# Mutating an antibody Fv against a Henriciella DUF3489 protein

Target, a DUF3489 domain-containing protein from Henriciella: MIASVTRLKENPMAKVTKTQSKKKPFTKREQLIQLLGREKGVTVNEVSEALDWLPHTVRAALTRVRAGERKLEKLPPADGERCARYRLEKA

Starting antibody Fv: VH: QVQLQQSGPRLVRPSQTLSLTCAISGDSIYNPLFSWSWIRQSPSRGLEWLGRTRYGSSWRDDYAVSVKSRITVNPDTSRNQFTLQLNSVTPEDTALYYCARLPFLFFLDDSDQDYWGQGTLVTVSS VL: QSALTQPASVSGSPGQSITISCTGTSSYPLNSDFLSWYQQHPDKAPKVLLYEVSKRPSGVSSRFSGSKSGNTASLTISGLQAEDQADYHCSSRVSSKNYVFGGGTKLTVL

Predicted complex (target, then binder):
């Protein structure tokens, strides 16, 4: 109820809604998780381009994700591509 | 669901700055999969991409050569919005302006769909 | 003028197939990785119809197909229907930094 409050005559007993969007930049790990959430996954090159990371940085980060709680899936290359795709398993 | 809501004045005088705002709901302006673009449409020029801002490791902006000297696209991270500023407008800048969330990666899939705002017709006239 | 060249209009009768062309220029040669088609109904924003020359997003009918030969891309609509009456725009990305569009083609269903 506090903070940069409002002078509004809003009823304090009103139901709280959690529709806030994030106001801070994502961490590098959070950005990678978002990319890995794509239905078709991502290649190392796509991550490198999206995040401005070197490919070896991407591979190291994927190794750390693979050591985490959610399974990192390795998908076959899409038609006409040579690189594997990576995706996080649904919880 | 992702929605883009535009706001801003519909009449601007020559030599002034055109300013429009695009509010994002259902996604974060920090989403690295997408860029936050402005496109305009007129009978004489058709669709014309103007520029974008995007967050990867830092904020990056890219602008069409035709407007590069006059355009700025700014993120407003506290409100999850982005703005267009186009300086020194002339009647040739009269157009229907769209904001859009466009995919950044080469490969589209169903989660990479672009979303467009409702459009704002801006008239530049004395 | 427009960075990519399209015919101003095309027409067809229900059930027919029609083709809309999009030709690059020396300044904006077509690139298969970045070639898209948009459908735009009156008073609506454009919607992606095809990307990477011929790929369809989920929910887009297989009646829409795309191809590219040299510096010319084609959108083909088979089994033409009344709701296909719209404007069609091709687009390309010259680089990761720039998008360009064709002048648009008005399709009339007779």
């Amino acid at each position: 109820m506090i903070a940069s409050v409002t002078r509004l005559k809003e009823n304090p007993m009103a139901k709280v809604t959690k529709t806030q969007s994030k106001k801070k930049p994502f961490t590098k790990r959070e950005q990678l998780i978002q990319l890995l959430g794509r239905e078709k996954g991502v290649t190392v090159n796509e991550v490198s381009e999206a995040l401005d990371w070197l490919p070896h940085t991407v591979r190291a980060a994927l190794t750390r994700v693979r050591a985490g709680e959610r399974k990192l899936e390795k998908l076959p290359p899409a038609d006409g591509e040579r690189c594997a795709r990576y995706r996080l398993e649904k919880a | 669901q992702v929605q883009l809501q535009q706001s801003g004045p519909r009449l601007v005088r020559p030599s002034q700055t055109l300013s429009l705002t695009c509010a994002i709901s259902g996604d974060s302006i920090y989403n690295p999969l997408f860029s936050w673009s402005w496109i305009r449409q007129s009978p004489s020029r058709g669709l014309e991409w103007l520029g974008r801002t995007r967050y990867g490791s830092s904020w990056r902006d890219d602008y069409a050569v035709s407007v590069k000297s006059r355009i700025t696209v700014n993120p407003d991270t506290s409100r999850n919005q982005f703005t267009l500023q186009l300086n020194s407008v002339t009647p040739e800048d009269t157009a229907l302006y769209y904001c859009a969330r466009l995919p950044f990666l080469f490969f589209l899939d169903d989660s990479d769909q672009d979303y467009w705002g409702q459009g704002t017709l801006v008239t530049v006239s004395s | 003028q427009s960075a990519l060249t399209q015919p101003a209009s095309v027409s067809g009768s229900p059930g027919q197939s029609i083709t809309i062309s999009c030709t690059g220029t020396s300044s904006y040669p077509l690139n298969s990785d970045f070639l898209s088609w948009y459908q735009q109904h009156p008073d609506k924003a454009p919607k992606v119809l095809l990307y990477e020359v011929s790929k369809r997003p989920s929910g887009v009918s297989s009646r829409f197909s795309g191809s590219k030969s040299g510096n010319t891309a084609s959108l083909t609509i088979s089994g033409l229907q009344a709701e296909d009456q719209a404007d069609y725009h091709c687009s390309s990305r010259v680089s990761s930094k720039n998008y360009v569009f064709g002048g648009g083609t008005k399709l009339t269903v007779l």

Residues are numbered sequentially along each chain, and those labelled heavy or light belong to the antibody. All structures and binding effects described here were computed, not measured.

The site combined helices with their neighbouring loops. Heavy CDR1 lay against target Lys24, Pro25, Gln31, Leu35 and Arg38, while heavy CDR2 reached Pro25, Gln31, Ala50 and Asp52. Heavy CDR3 covered the charged stretch from Arg38 to Lys40 and the helix bearing Glu46, Glu49 and Ala50. Each design was built on and compared with the working design, the best so far, which was initially the starting Fv.

1. The first design carried heavy Tyr55→Asn/Leu105→His. The tyrosine had rested on target Pro25, and the leucine on Glu46 and Ala50. Predicted binding was reduced, and the complex could not be modelled reliably. Both mutations put polar groups where there had been packing, a plausible cost, although their separate effects were unknown.

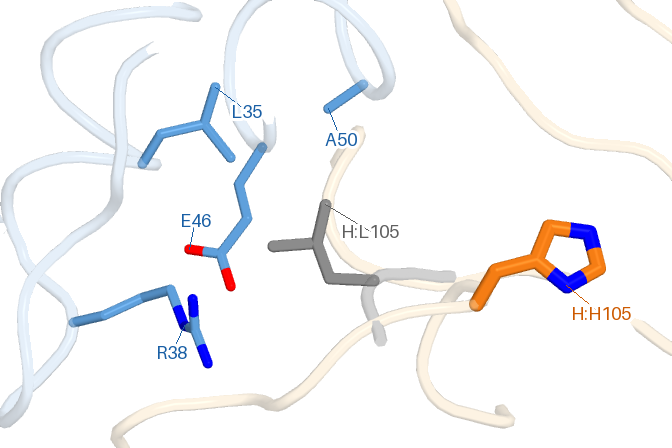
Heavy Leu105→His is shown on the earlier pose, with the old side chain gray, the new one orange, and target Leu35, Arg38, Glu46 and Ala50 blue. In every panel, a dashed line is a polar contact in that particular model; only those that persist from model to model count as bonds in the text.

2. Heavy Asp112→Ala removed a carboxylate that had formed a salt bridge with target Arg38. Predicted binding was essentially unchanged. The alanine made no lasting contact, and the Fv shifted, bringing light Asp33 near the similarly charged target Glu46. The salt bridge appeared dispensable in this setting.

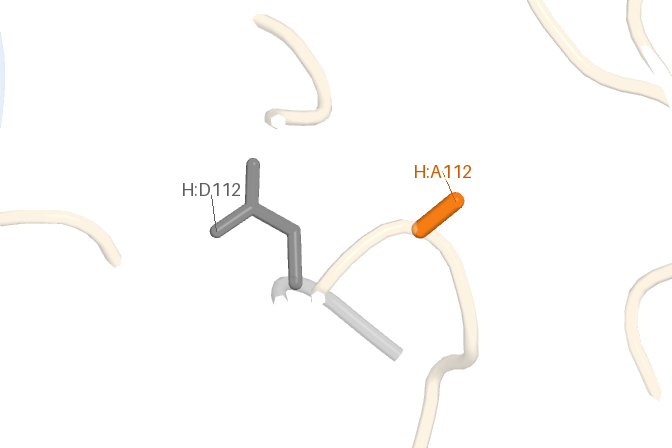
Heavy Asp112→Ala is shown with no target residue near enough to draw.

3. Heavy Leu105→Ile/Ser111→Arg changed the leucine on target Glu46 and Ala50 and a serine with no regular partner. The pair was predicted to be harmless but brought no gain. The isoleucine lay against target Glu49 and Ala50, probably an adequate hydrophobic substitute, while the arginine stayed unengaged.

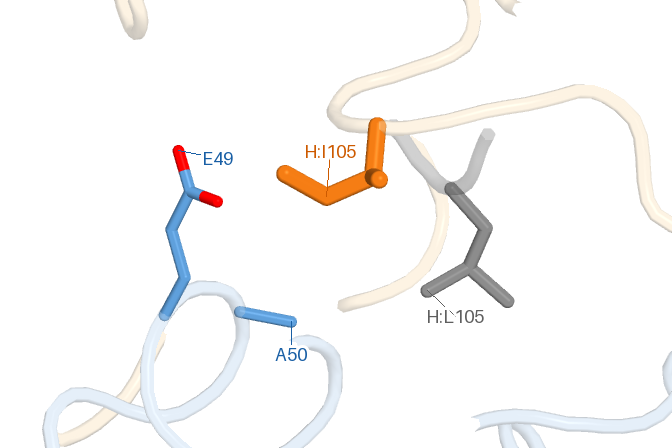
Heavy Leu105→Ile appears beside target Glu49 and Ala50.

4. In heavy Tyr30→Trp/Phe107→His, the tyrosine had covered target Lys24 and Pro25, and the phenylalanine had only grazed Arg38. By the score, this design was level with the working design. In a shifted pose, the tryptophan kept the old contacts and added target Lys23, heavy Tyr55 hydrogen-bonded to target Lys24, and the histidine remained marginal. Extra contacts did not guarantee a gain.

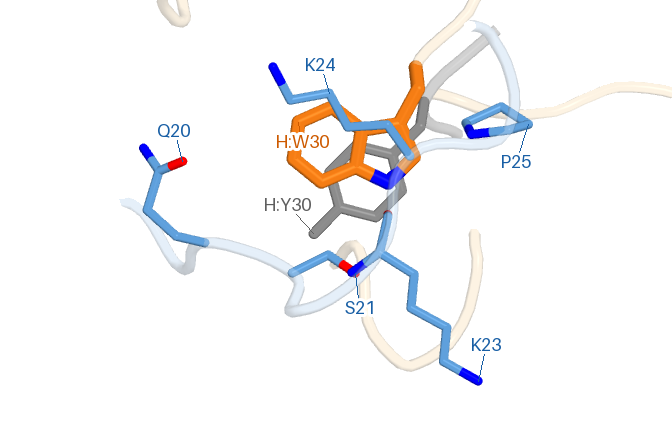
Heavy Tyr30→Trp is drawn with target residues including Lys23, Lys24 and Pro25.

5. Heavy Tyr55→Leu/Asp109→Trp replaced the ring on target Pro25 and an aspartate that had leaned on Lys40 and hydrogen-bonded to its backbone. The design was inferior by the score. No dependable pose emerged, so the lost ring, the lost hydrogen bond and the bulk of tryptophan all remained possible causes.

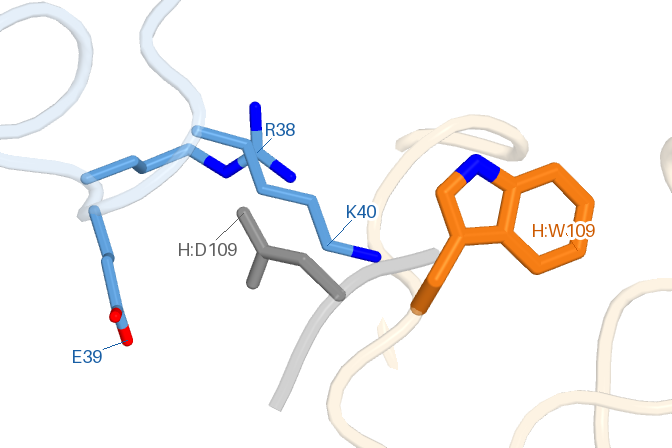
Heavy Asp109→Trp is shown with target Arg38, Glu39 and Lys40.

6. Heavy Gly56→Tyr added a side chain to a residue whose backbone had hydrogen-bonded to target Gln31. This mutation was predicted to be harmful, and the placement of the Fv became uncertain. Glycine fits tight spaces and adopts backbone angles that other residues resist, and either property may have mattered here.

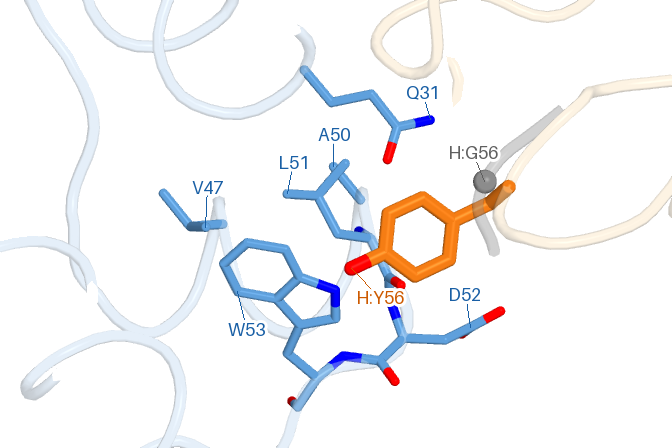
Heavy Gly56→Tyr is laid onto the earlier pose near target Gln31, Ala50, Leu51 and Asp52.

7. Heavy Ser111→Gly trimmed a residue that had no persistent contact with the target. Predicted binding stayed about the same. The pose moved, but the glycine also found no partner, suggesting that this position contributed little. The starting Fv was still the working design.

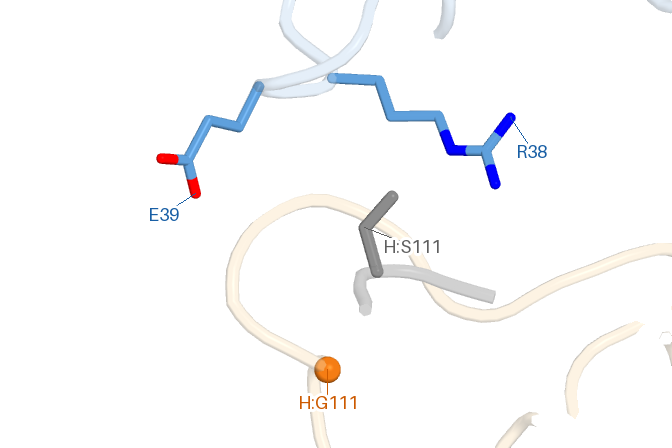
Heavy Ser111→Gly appears with target Arg38 and Glu39.

8. Heavy Phe106→Gly/Asp112→Glu removed a ring with no stable target contact and lengthened the acid paired with target Arg38. Predicted binding was improved, and this became the working design. The glycine made no steady contact and the glutamate only brushed Arg38, so the contacts did not explain the gain. Losing the ring might have let the loop settle, but neither mutation was tested alone.

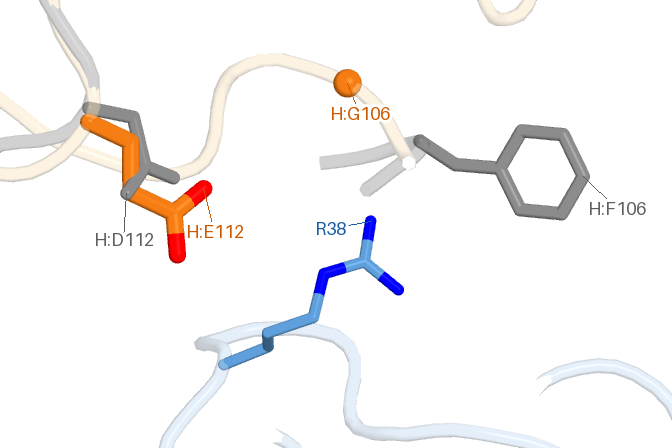
Heavy Phe106→Gly/Asp112→Glu is drawn with target Arg38.

9. The next design combined heavy Ser57→Ile/light Lys97→Glu. In the working design, the serine hydrogen-bonded to target Asp52 and the lysine formed a salt bridge with Glu49. The pair was predicted to be harmful. The isoleucine packed against target Lys28 and Asp52 and the glutamate was unengaged, although the heavy Leu108 backbone gained a hydrogen bond to target Lys40. Losing the original polar pairings, one by charge reversal beside an acidic helix, was the likely cost.

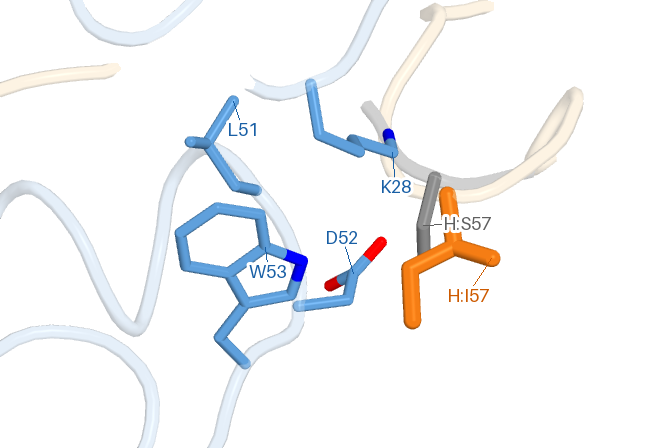
Heavy Ser57→Ile is shown among target Lys28, Leu51, Asp52 and Trp53.

10. Heavy Tyr30→Ile/Tyr55→Asn exchanged two rings, the first then lying along target Lys23 to Phe26 and the second on Pro25. Predicted binding was greatly reduced, with no trustworthy pose. Aromatic faces pack well against proline and the aliphatic part of lysine, so removing both probably left this target loop poorly held.

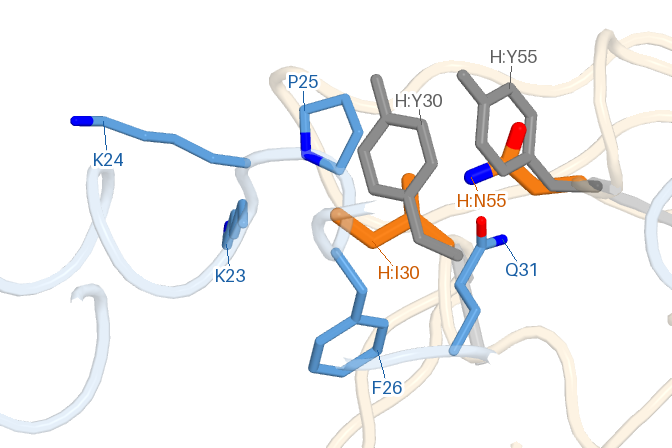
Heavy Tyr30→Ile/Tyr55→Asn is laid onto the earlier pose beside target Lys23 to Phe26 and Gln31.

11. Heavy Pro32→Val altered a residue that sat against target Gln31 and Gln34. The result was far superior by the score and became the working design. Valine kept both contacts and also reached target Leu35. Its branched hydrophobic side chain probably fitted the helix face better, though release from the backbone constraint of proline may also have helped.

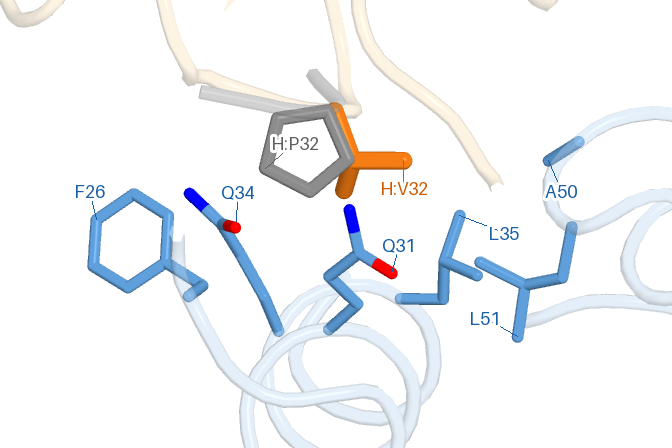
Heavy Pro32→Val appears with target residues including Gln31, Gln34 and Leu35.

12. In heavy Arg54→Ile/light Ser96→Asn, the arginine had lain on target Ala50 and hydrogen-bonded to its backbone, while the serine had no consistent partner. Predicted binding was sharply reduced. The isoleucine lost contact, and the asparagine scarcely reached target Glu49. Heavy Arg60 lost its salt bridge to target Asp52 and heavy Val32 left target Gln31, although heavy Ser57 and Arg60 gained hydrogen bonds to the target backbone. Removal of the arginine seemed the likelier cause, but it was not isolated.

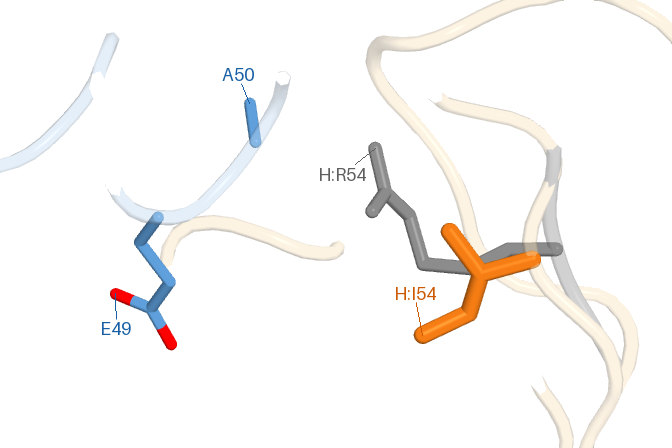
Heavy Arg54→Ile is drawn beside target Glu49 and Ala50.

13. Heavy Ser57→Lys/Phe104→His changed a serine by then only skimming target Ala50 to Asp52, and a ring resting on Glu49 and Ala50. This design was inferior by the score. In a shifted pose, the lysine backbone hydrogen-bonded to target Leu51 and Asp52, and heavy Arg54 also paired with that aspartate. However, the histidine retained only target Ala50, and heavy Val32 lost target Gln31. The lost packing may have outweighed the polar gains.

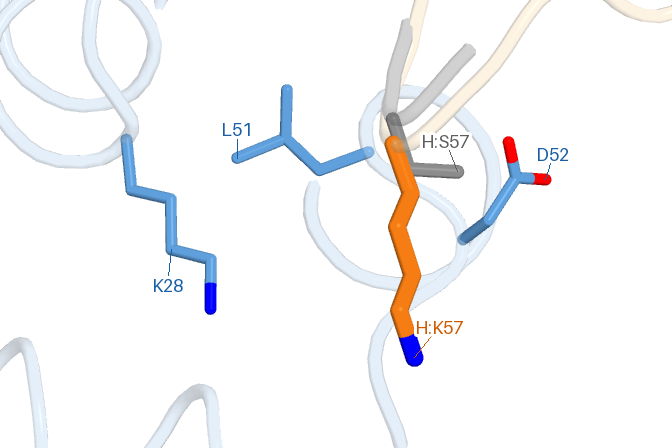
Heavy Ser57→Lys is shown with target Lys28, Leu51 and Asp52.

14. Heavy Ser57→Tyr changed only that serine, at the edge of target Ala50 to Asp52. Predicted binding was reduced. The tyrosine leaned on target Lys28 and made a main-chain hydrogen bond with Leu51 as the Fv moved. Together with the paired isoleucine and lysine designs, this suggested that the position suited a small side chain.

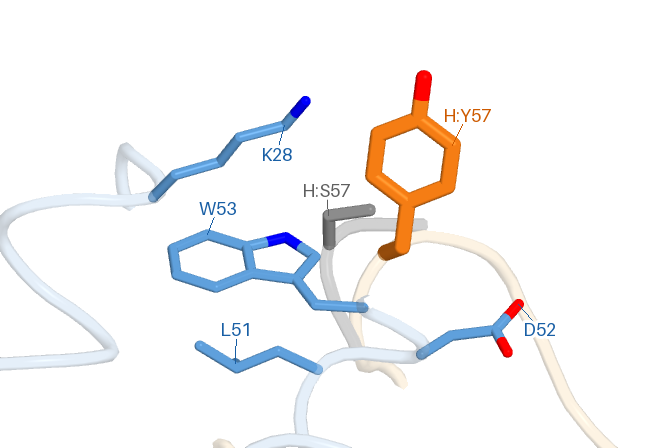
Heavy Ser57→Tyr appears among target Lys28, Leu51, Asp52 and Trp53.

15. Heavy Ser58→Trp enlarged a residue with no sustained target contact. The mutation was predicted to be harmless, without enough benefit to be kept. The pose shifted, the indole met target Asp52, and heavy Ser57 hydrogen-bonded to the backbone of target Leu51. This position apparently had more room than its neighbour.

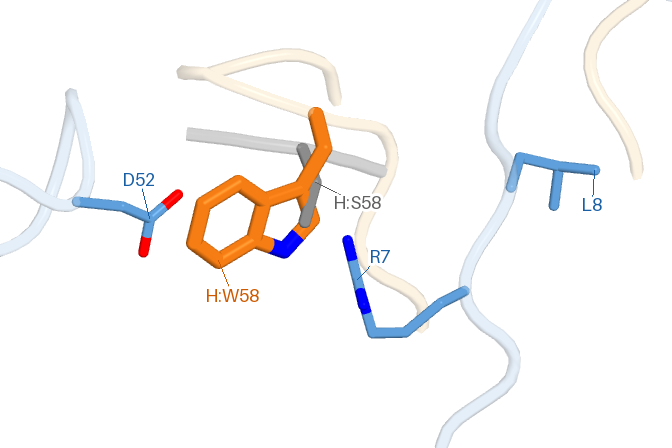
Heavy Ser58→Trp is drawn with target Arg7, Leu8 and Asp52.

16. Heavy Gly106→Ser changed the glycine introduced in design 8, which had no steady partner. It was predicted to be helpful and was carried forward. The serine hydrogen-bonded to target Glu46 through its hydroxyl and to Arg38 through its backbone. The backbones of heavy Phe107 and Leu108 gained hydrogen bonds to target Arg38 and Lys40 respectively, and the phenylalanine met target Ala78, although heavy Val32 left target Gln31. A small polar side chain probably anchored the loop in a way that neither phenylalanine nor glycine had.

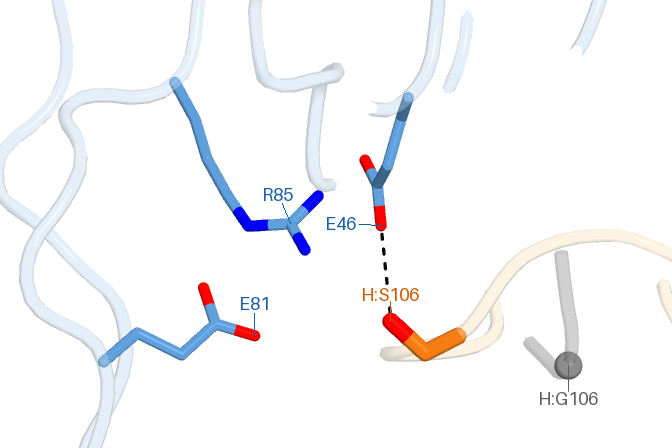
Heavy Gly106→Ser is shown with target Glu46, Glu81 and Arg85.

Design 16 was the best overall. It differed from the start by heavy Pro32→Val/Phe106→Ser/Asp112→Glu and was far superior to it by the score. Its interface was modelled with confidence and included a salt bridge from heavy Glu112 to target Arg38.

Final Fv: VH: QVQLQQSGPRLVRPSQTLSLTCAISGDSIYNVLFSWSWIRQSPSRGLEWLGRTRYGSSWRDDYAVSVKSRITVNPDTSRNQFTLQLNSVTPEDTALYYCARLPFLSFLDDSEQDYWGQGTLVTVSS VL: QSALTQPASVSGSPGQSITISCTGTSSYPLNSDFLSWYQQHPDKAPKVLLYEVSKRPSGVSSRFSGSKSGNTASLTISGLQAEDQADYHCSSRVSSKNYVFGGGTKLTVL

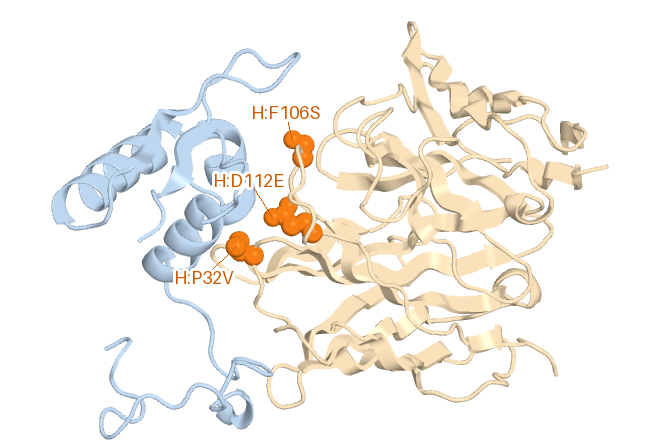
The whole final complex shows the target in pale blue, the Fv in pale orange, and side chains that differ from the start as orange spheres.

Against this target, the predictions favored an interface carried by the heavy chain. The clearest preferences were a compact hydrophobic valine at heavy 32, against target Gln34 and Leu35, and a small hydrogen-bonding serine at heavy 106, facing target Glu46, with the adjoining backbone bonded to Arg38 and Lys40. Paired mutations gave less direct support for aromatic rings at heavy 30 and 55 around target Pro25, arginine at heavy 54 on the target Ala50 backbone, and hydrophobic residues at heavy 104 and 105 along the helix from Glu46 to Ala50. Heavy 58, 111 and 112 tolerated change. The predictions disfavored bulk at heavy 56 and 57 and, less certainly, polar replacements for the packing residues or an acid at light 97 near target Glu49.